# Substitutions in a minibinder against a DUF3828 domain-containing protein

The target is a DUF3828 domain-containing protein from Rhizobiaceae.

Target sequence: MRRTWLLLFFLPALAQPANANDRVGLVRTYVDRIVANSLDQQDGHQAYFTEIQLLNDFGADFVSAYTTALKAARMRRQVSLFEEDPMTGDVNRCPIGNVHVADLTRPDTRIMVEAKLYLPPCDGGSGSERRLMFILVADDAAGRRSVIDDVLRERADGSWFSLKASLERLSSP

Starting binder sequence: SEDNDGLTEEEKAQRRQNKVDLMEGFIARLKSVIAQYNQAKADGASDEIVEDLRSMAKAIIIKMKLLVELYDVYTAD

In silico complex, binder last:
């Protein structure tokens, strides 16, 4: 009686939903762009929000908030929508030395993927860790595809800064 | 000055092709979701499944409208 569960209980560890791999892969693509942009030495900065990226990788609510904010900035004759990296909030591009991406989705929560960014000392400070939380929504009927609905940055006080909410504020008079 | 004055003919053609490709992709996805919706109703699927499919169709339609709007905004270089 070596436990008939051996076949079944190994399957839960192997039976990760295909959408979990899809959403981690999508977030990792954006984290890799964040890391590349932190180096400031690459030919051209990698975009986050091209038309193709927005429509393929982001949810309708995020794309709407971004589009409205961009139109408002154009009406104000602003050169760019952001003065800092919109994902990290960094004004000084401190190199990111290491990253860790983890799926934190639970059955009773929003679809969430965490990115931890490890920054060596910059501007006289100690090395630090930054946490980003990517909030996702399902993009197909089978739930196998997810798209980004928001990017949250953890502040020093433990509160979260919402990129989508900031775009909505940029759209308001 | 016109938003596209500084682009080569090749770059202009690529922008048009990107818009066409994205729209064709959304149309194909919308047709697929509508077919799944019709099949789910025919199979007597739960109200939750049918409503999820309807919501997806609405989200695709919203993205198709945003594609047109974003293309207009992204003509300013």
């Amino acid at each position: 009686m070596r436990r008939t569960w051996l076949l079944l209980f190994f399957l839960p560890a192997l039976a990760q939903p295909a959408n979990a791999n899809d959403r981690v892969g999508l977030v990792r693509t954006y984290v890799d762009r964040i890391v590349a942009n932190s180096l400031d030495q690459q030919d051209g900065h990698q975009a986050y929000f091209t038309e193709i990226q927005l429509l393929n990788d982001f949810g309708a609510d995020f794309v709407s908030a971004y589009t409205t904010a961009l139109k408002a900035a154009r009406m104000r004759r602003q050169v760019s929508l952001f003065e800092e990296d919109p994902m990290t909030g960094d004004v000084n591009r401190c190199p990111i030395g290491n990253v860790h991406v983890a799926d934190l989705t639970r059955p009773d929560t929003r679809i969430m993927v965490e990115a931890k960014l490890y920054l060596p000392p910059c501007d006289g400070g100690s090395g630090s860790e930054r946490r980003l939380m990517f909030i996702l929504v399902a993009d197909d009927a089978a739930g196998r595809r997810s798209v980004i609905d928001d990017v949250l940055r953890e502040r020093a006080d433990g509160s979260w800064f919402s990129l989508k909410a900031s775009l909505e504020r940029l759209s308001s008079p | 000055s016109e938003d596209n004055d500084g682009l080569t003919e090749e770059e202009k053609a690529q922008r048009r092709q990107n818009k066409v490709d994205l729209m064709e992709g959304f149309i194909a996805r919308l047709k697929s979701v509508i077919a799944q919706y019709n099949q789910a109703k025919a199979d007597g699927a739960s109200d939750e499944i049918v409503e999820d499919l309807r919501s997806m169709a609405k989200a695709i339609i919203i993205k198709m409208k945003l594609l047109v709007e974003l293309y207009d905004v992204y003509t300013a270089d």

All structures and binding outcomes here are computed predictions, and none has been checked by experiment.

## Trial 1

Q: Binder F26, in helix 1, rests against target L55. Is the F26S variant predicted to bind better than, worse than or the same as the starting design?

A: Worse. Serine hardly reaches L55, the binder shifts, and its K63 loses a salt bridge to target D139. The phenyl ring probably helps seat the binder, and the starting design remains the current lead.

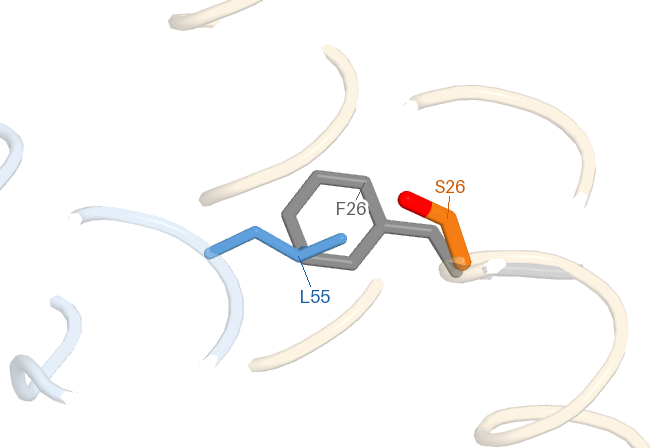
F26S near target L55, with the old side chain gray, the new one orange and target residues blue. The close-ups each come from a single predicted structure, whose polar contacts are dashed; a bond that most other predictions lack is treated as absent in the text.

## Trial 2

Q: Binder L66, in helix 2, contacts target V63 and S64. What effect does L66F have on predicted affinity?

A: It falls sharply, so leucine stays. Phenylalanine touches target V63 and T67, while binder E69 loses contact with T67. The rigid ring may be too bulky between the facing helices.

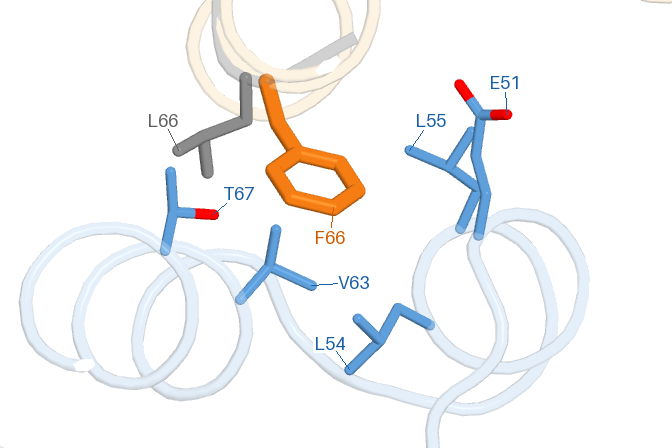
L66F with target L54, L55, V63 and T67.

## Trial 3

Q: F26M replaces the binder ring lying on target L55 with a flexible side chain. Is this variant predicted to bind more strongly?

A: No, it appears to bind more weakly and is set aside. Methionine finds no stable target contact. Since serine also does worse, the position seems to need the ring's shape as well as hydrophobicity.

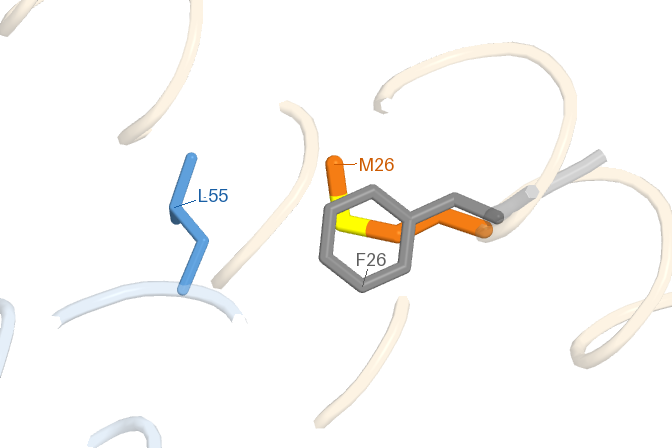
F26M beside target L55.

## Trial 4

Q: Binder K63, in helix 2, hydrogen-bonds to the backbone of target L55 and F58, touches G59 and A60, and forms a salt bridge with D139. Is K63F harmful or helpful to the modelled complex?

A: Very harmful, so lysine stays. The binder can no longer be placed reliably on the target. A likely reason is that phenylalanine supplies neither a positive charge nor side-chain hydrogen bonds.

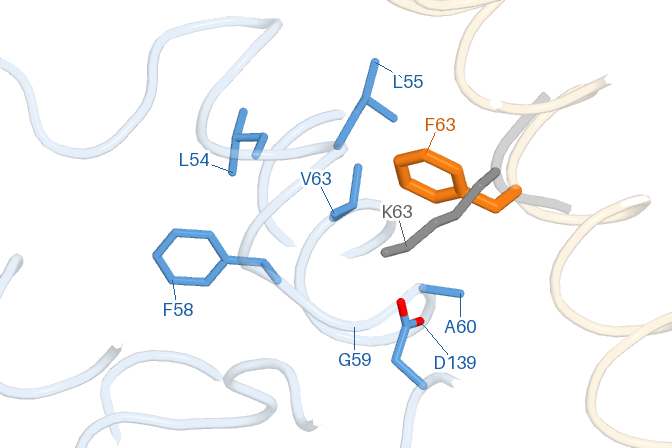
K63F laid onto the earlier pose, with target L55, F58, G59, A60 and D139.

## Trial 5

Q: Binder Y74, in helix 2, hydrogen-bonds to the backbone of target F49 and leans on target L70. Is the target expected to be bound less tightly after Y74F?

A: No, about equally tightly, and the current lead stands. Phenylalanine gives up the hydrogen bond but touches target T50, E51 and L70, suggesting that the hydroxyl is dispensable.

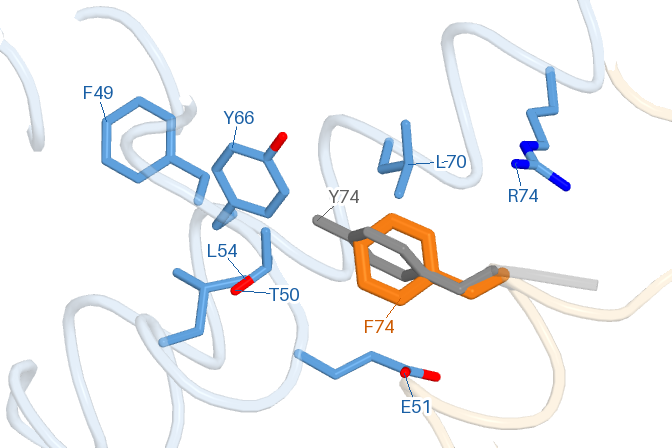
Y74F among target F49, T50, E51 and L70.

## Trial 6

Q: Binder I62, in helix 2, sits against target A60. What is the impact of I62K on computed binding strength?

A: It increases, and this variant becomes the current lead. Lysine keeps the A60 contact and adds a salt bridge to target D61. That pairing probably outweighs the contacts binder E69 loses with target T67 and K71.

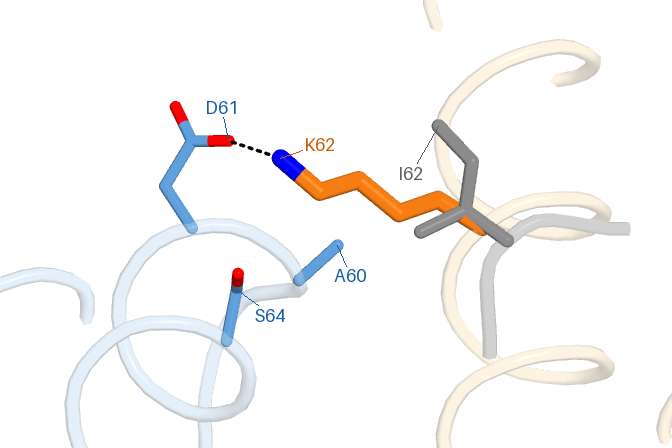
I62K with target A60, D61 and S64.

## Trial 7

Q: Binder K63 pairs with target D139 and bonds to the backbone of L55 and F58. Is K63V predicted to be better than, worse than or the same as the current lead?

A: Far worse, and it is dropped. No dependable binding arrangement emerges. Small and large hydrophobic replacements fare alike, which points to the loss of lysine's charged tip as the cause.

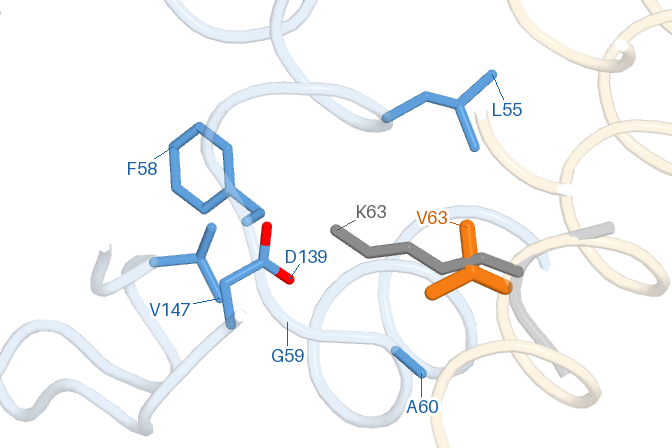
K63V laid onto the earlier pose, near target L55, F58 and D139.

## Trial 8

Q: Binder V73, in helix 2, touches target L70 and K71 and makes a backbone hydrogen bond to R74. How does V73E affect predicted affinity?

A: There is no discernible effect, so valine stays. Glutamate keeps those contacts and adds a salt bridge to target R74. The cost of stripping water from the charges may cancel the gain.

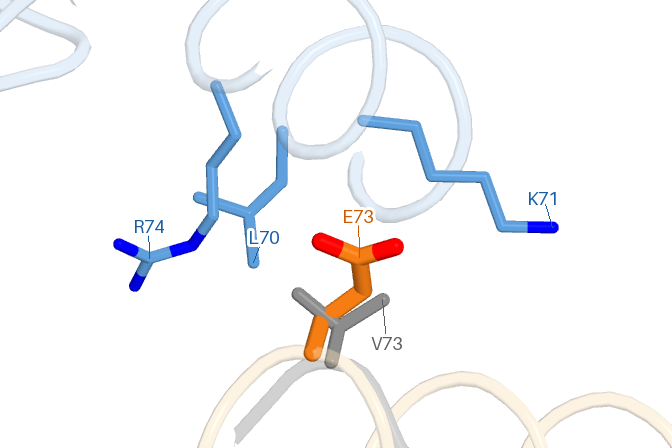
V73E beside target L70, K71 and R74.

## Trial 9

Q: In the current lead, binder L66 lies against target V63, S64 and T67. Is the L66N variant predicted to bind more strongly?

A: No, it appears weaker and is not kept. Asparagine retains S64 and T67 but loses V63, and the binder moves. Together with L66F, this suggests a site suited to a medium-sized nonpolar side chain.

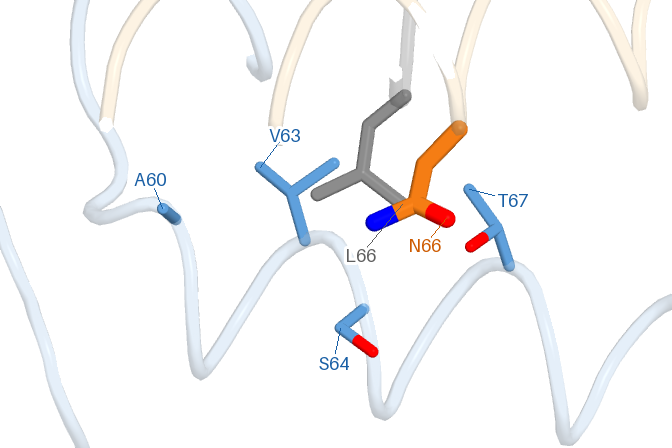
L66N with target A60, V63, S64 and T67.

## Trial 10

Q: Binder L22, in helix 1, only grazes target I52, L55 and N56. Does L22N harm or help the modelled complex?

A: It harms it greatly, so leucine stays. Asparagine brushes target E51 and I52, the pose changes, and binder R29 loses its hydrogen bond and salt bridge to target D139. Leucine's light contacts hardly explain so large a loss, though it may help position helix 1.

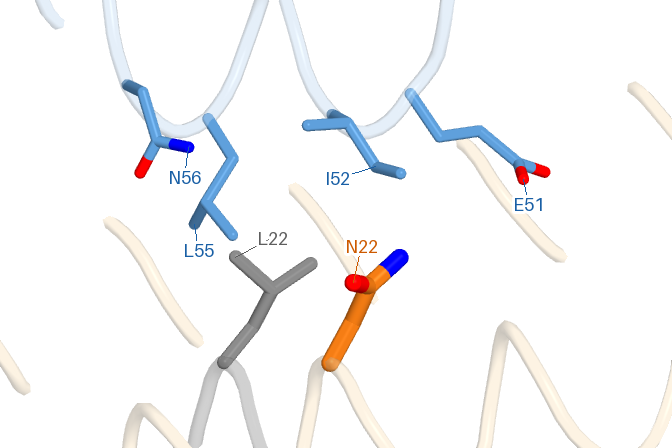
L22N near target E51, I52, L55 and N56.

## Trial 11

Q: Binder Y74 still bonds to the backbone of target F49 and touches target L70. Is binding predicted to be less tight after Y74L?

A: No, tighter, and Y74L joins I62K in the current lead. Leucine rests on target E51, and binder D3 gains a salt bridge to target R74, although binder L70 loses target L55. Because Y74F is neutral, the benefit probably comes from exchanging the ring for a smaller aliphatic group.

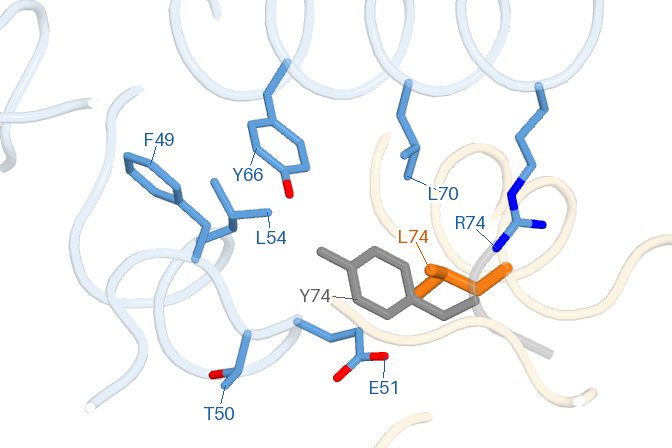
Y74L among target F49, E51, L70 and R74.

## Trial 12

Q: Binder R29, in helix 1, forms a salt bridge with target D139 but lies near the like charge of target R145. What does R29K do to computed binding strength?

A: It is essentially unaffected, and arginine stays. Lysine instead touches target A141 and hydrogen-bonds to its backbone. Losing an attraction and a repulsion together may leave the balance unchanged.

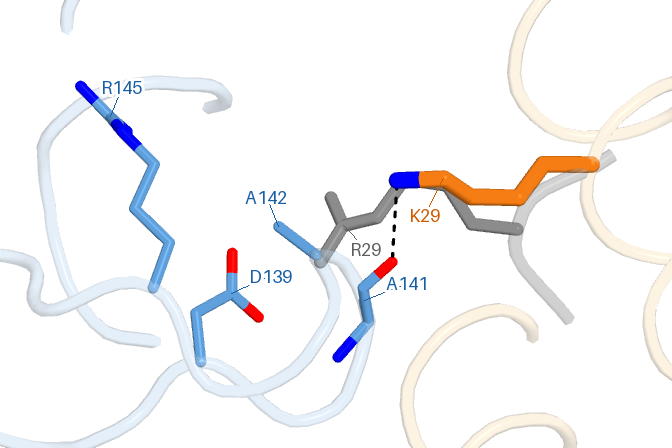
R29K with target D139, A141 and R145.

## Trial 13

Q: Binder L67, in helix 2, presses on target L55. Is L67F predicted to bind better than, worse than or the same as the current lead?

A: Far worse, and it is discarded. Phenylalanine still meets L55, but the binder shifts, separating its D3 from target R74 and its N18 from target I52. The larger ring plausibly pushes the partners out of alignment.

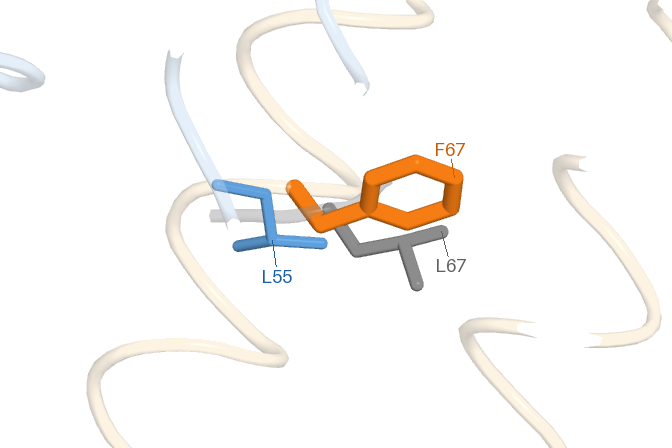
L67F beside target L55.

## Trial 14

Q: Binder V73 contacts target L70 and K71, with a backbone hydrogen bond to R74. What is the effect of V73T on predicted affinity?

A: Nothing discernible, so the current lead stands. Threonine, shaped much like valine, keeps the same contacts, and a salt bridge gained between binder E69 and target K71 brings no net benefit. As with V73E, the position appears to tolerate polarity.

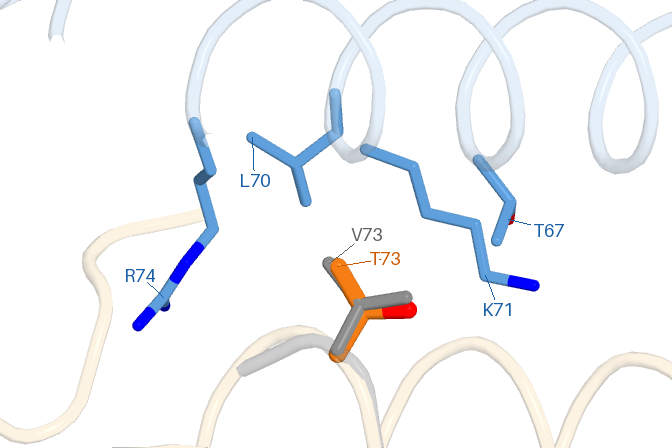
V73T with target T67, L70, K71 and R74.

## Trial 15

Q: Binder D3, in the N-terminal loop, touches target R74 and forms a salt bridge with it. Is the D3F variant predicted to bind more strongly?

A: Yes, it appears stronger, and D3F enters the current lead. Phenylalanine lies against target L70 and R74, and the pose shifts. Binder D5 takes over the salt bridge, binder S1 bonds to the backbone of target V79, and binder E2 meets target L70. The ring may anchor the loop well enough to offset binder F26 and R29 losing target L55 and D139, respectively.

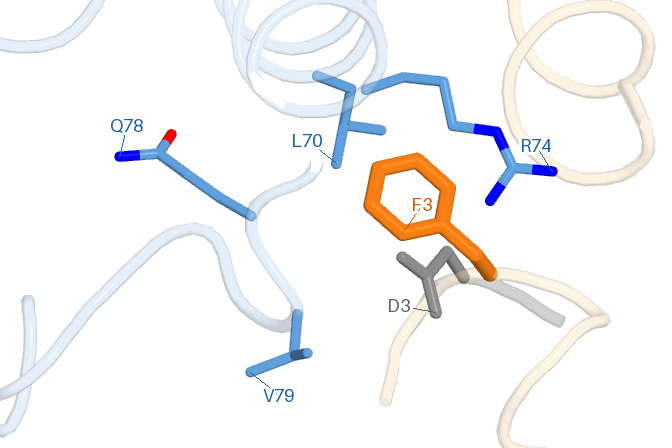
D3F near target L70, R74, Q78 and V79.

## Trial 16

Q: Binder R29 now hydrogen-bonds to the backbone of target A141. In this setting, is R29K harmful or helpful to the modelled complex?

A: Neither; it is roughly neutral, and arginine is retained. Lysine makes the same hydrogen bond, so either long, basic side chain seems adequate.

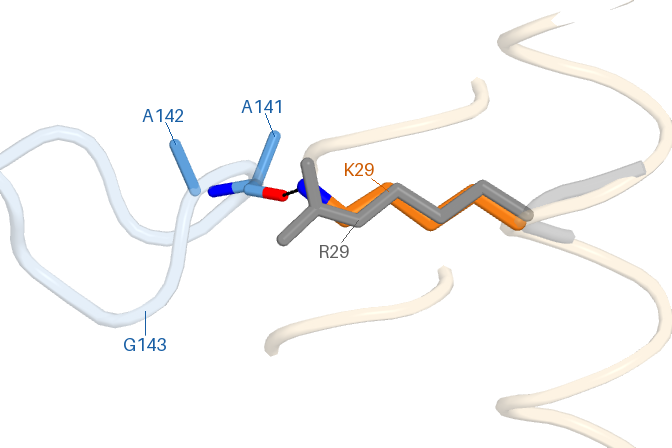
R29K beside target A141, A142 and G143.

## Trial 17

Q: Binder E69, in helix 2, makes only glancing contact with target T67. Is the target expected to be held less tightly after E69Q?

A: No, about as tightly, and glutamate stays. Glutamine skims T67 in the same way, suggesting that the charge contributes little in this pose.

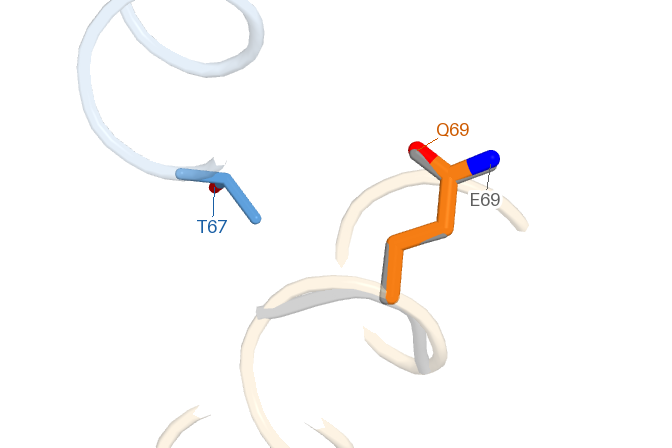
E69Q near target T67.

## Trial 18

Q: Binder Q36, in helix 1, just reaches target F10 and L14. What is the impact of Q36L on computed binding strength?

A: It is about unchanged, and the substitution is not adopted. Leucine makes no consistent target contact, probably because the position is too peripheral for added hydrophobicity to matter.

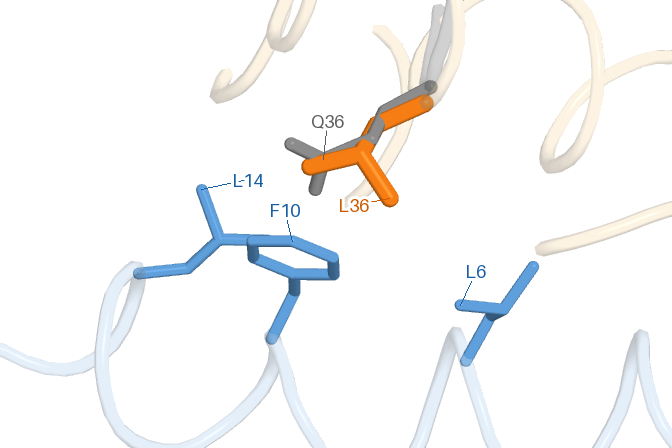
Q36L with target L6, F10 and L14.

## The final design

The best design overall is I62K/Y74L/D3F. It is predicted to bind far better than the start, and its interface is modelled with confidence.

Final sequence: SEFNDGLTEEEKAQRRQNKVDLMEGFIARLKSVIAQYNQAKADGASDEIVEDLRSMAKAIIKKMKLLVELYDVLTAD

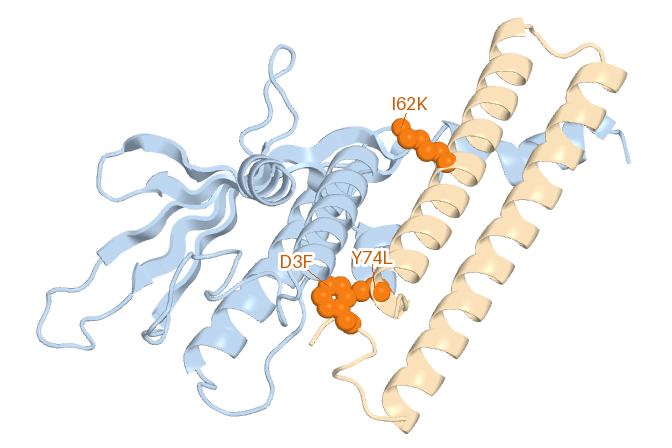
The final complex, with the target pale blue, the binder pale orange and the I62K/Y74L/D3F side chains as orange spheres.

## What this target wants from a binder

The predictions favor lysine at binder position 63, where it reaches target D139 and the L55 backbone. They also favor leucines at binder positions 22, 66 and 67, facing target I52, V63 and L55, respectively. Binder F26 outperforms serine and methionine in the starting design, although its L55 contact is absent from the final pose.

The predicted gains come from lysine at binder position 62 near target A60 and D61, leucine at 74 against target E51, and phenylalanine at 3 against target L70 and R74. Binder positions 29, 36, 69 and 73 tolerate the substitutions tried without benefiting, even when a salt bridge is added.

The predictions argue against hydrophobic replacements for binder K63, bulky rings at 66 or 67, and small polar side chains at 22, 26 or 66.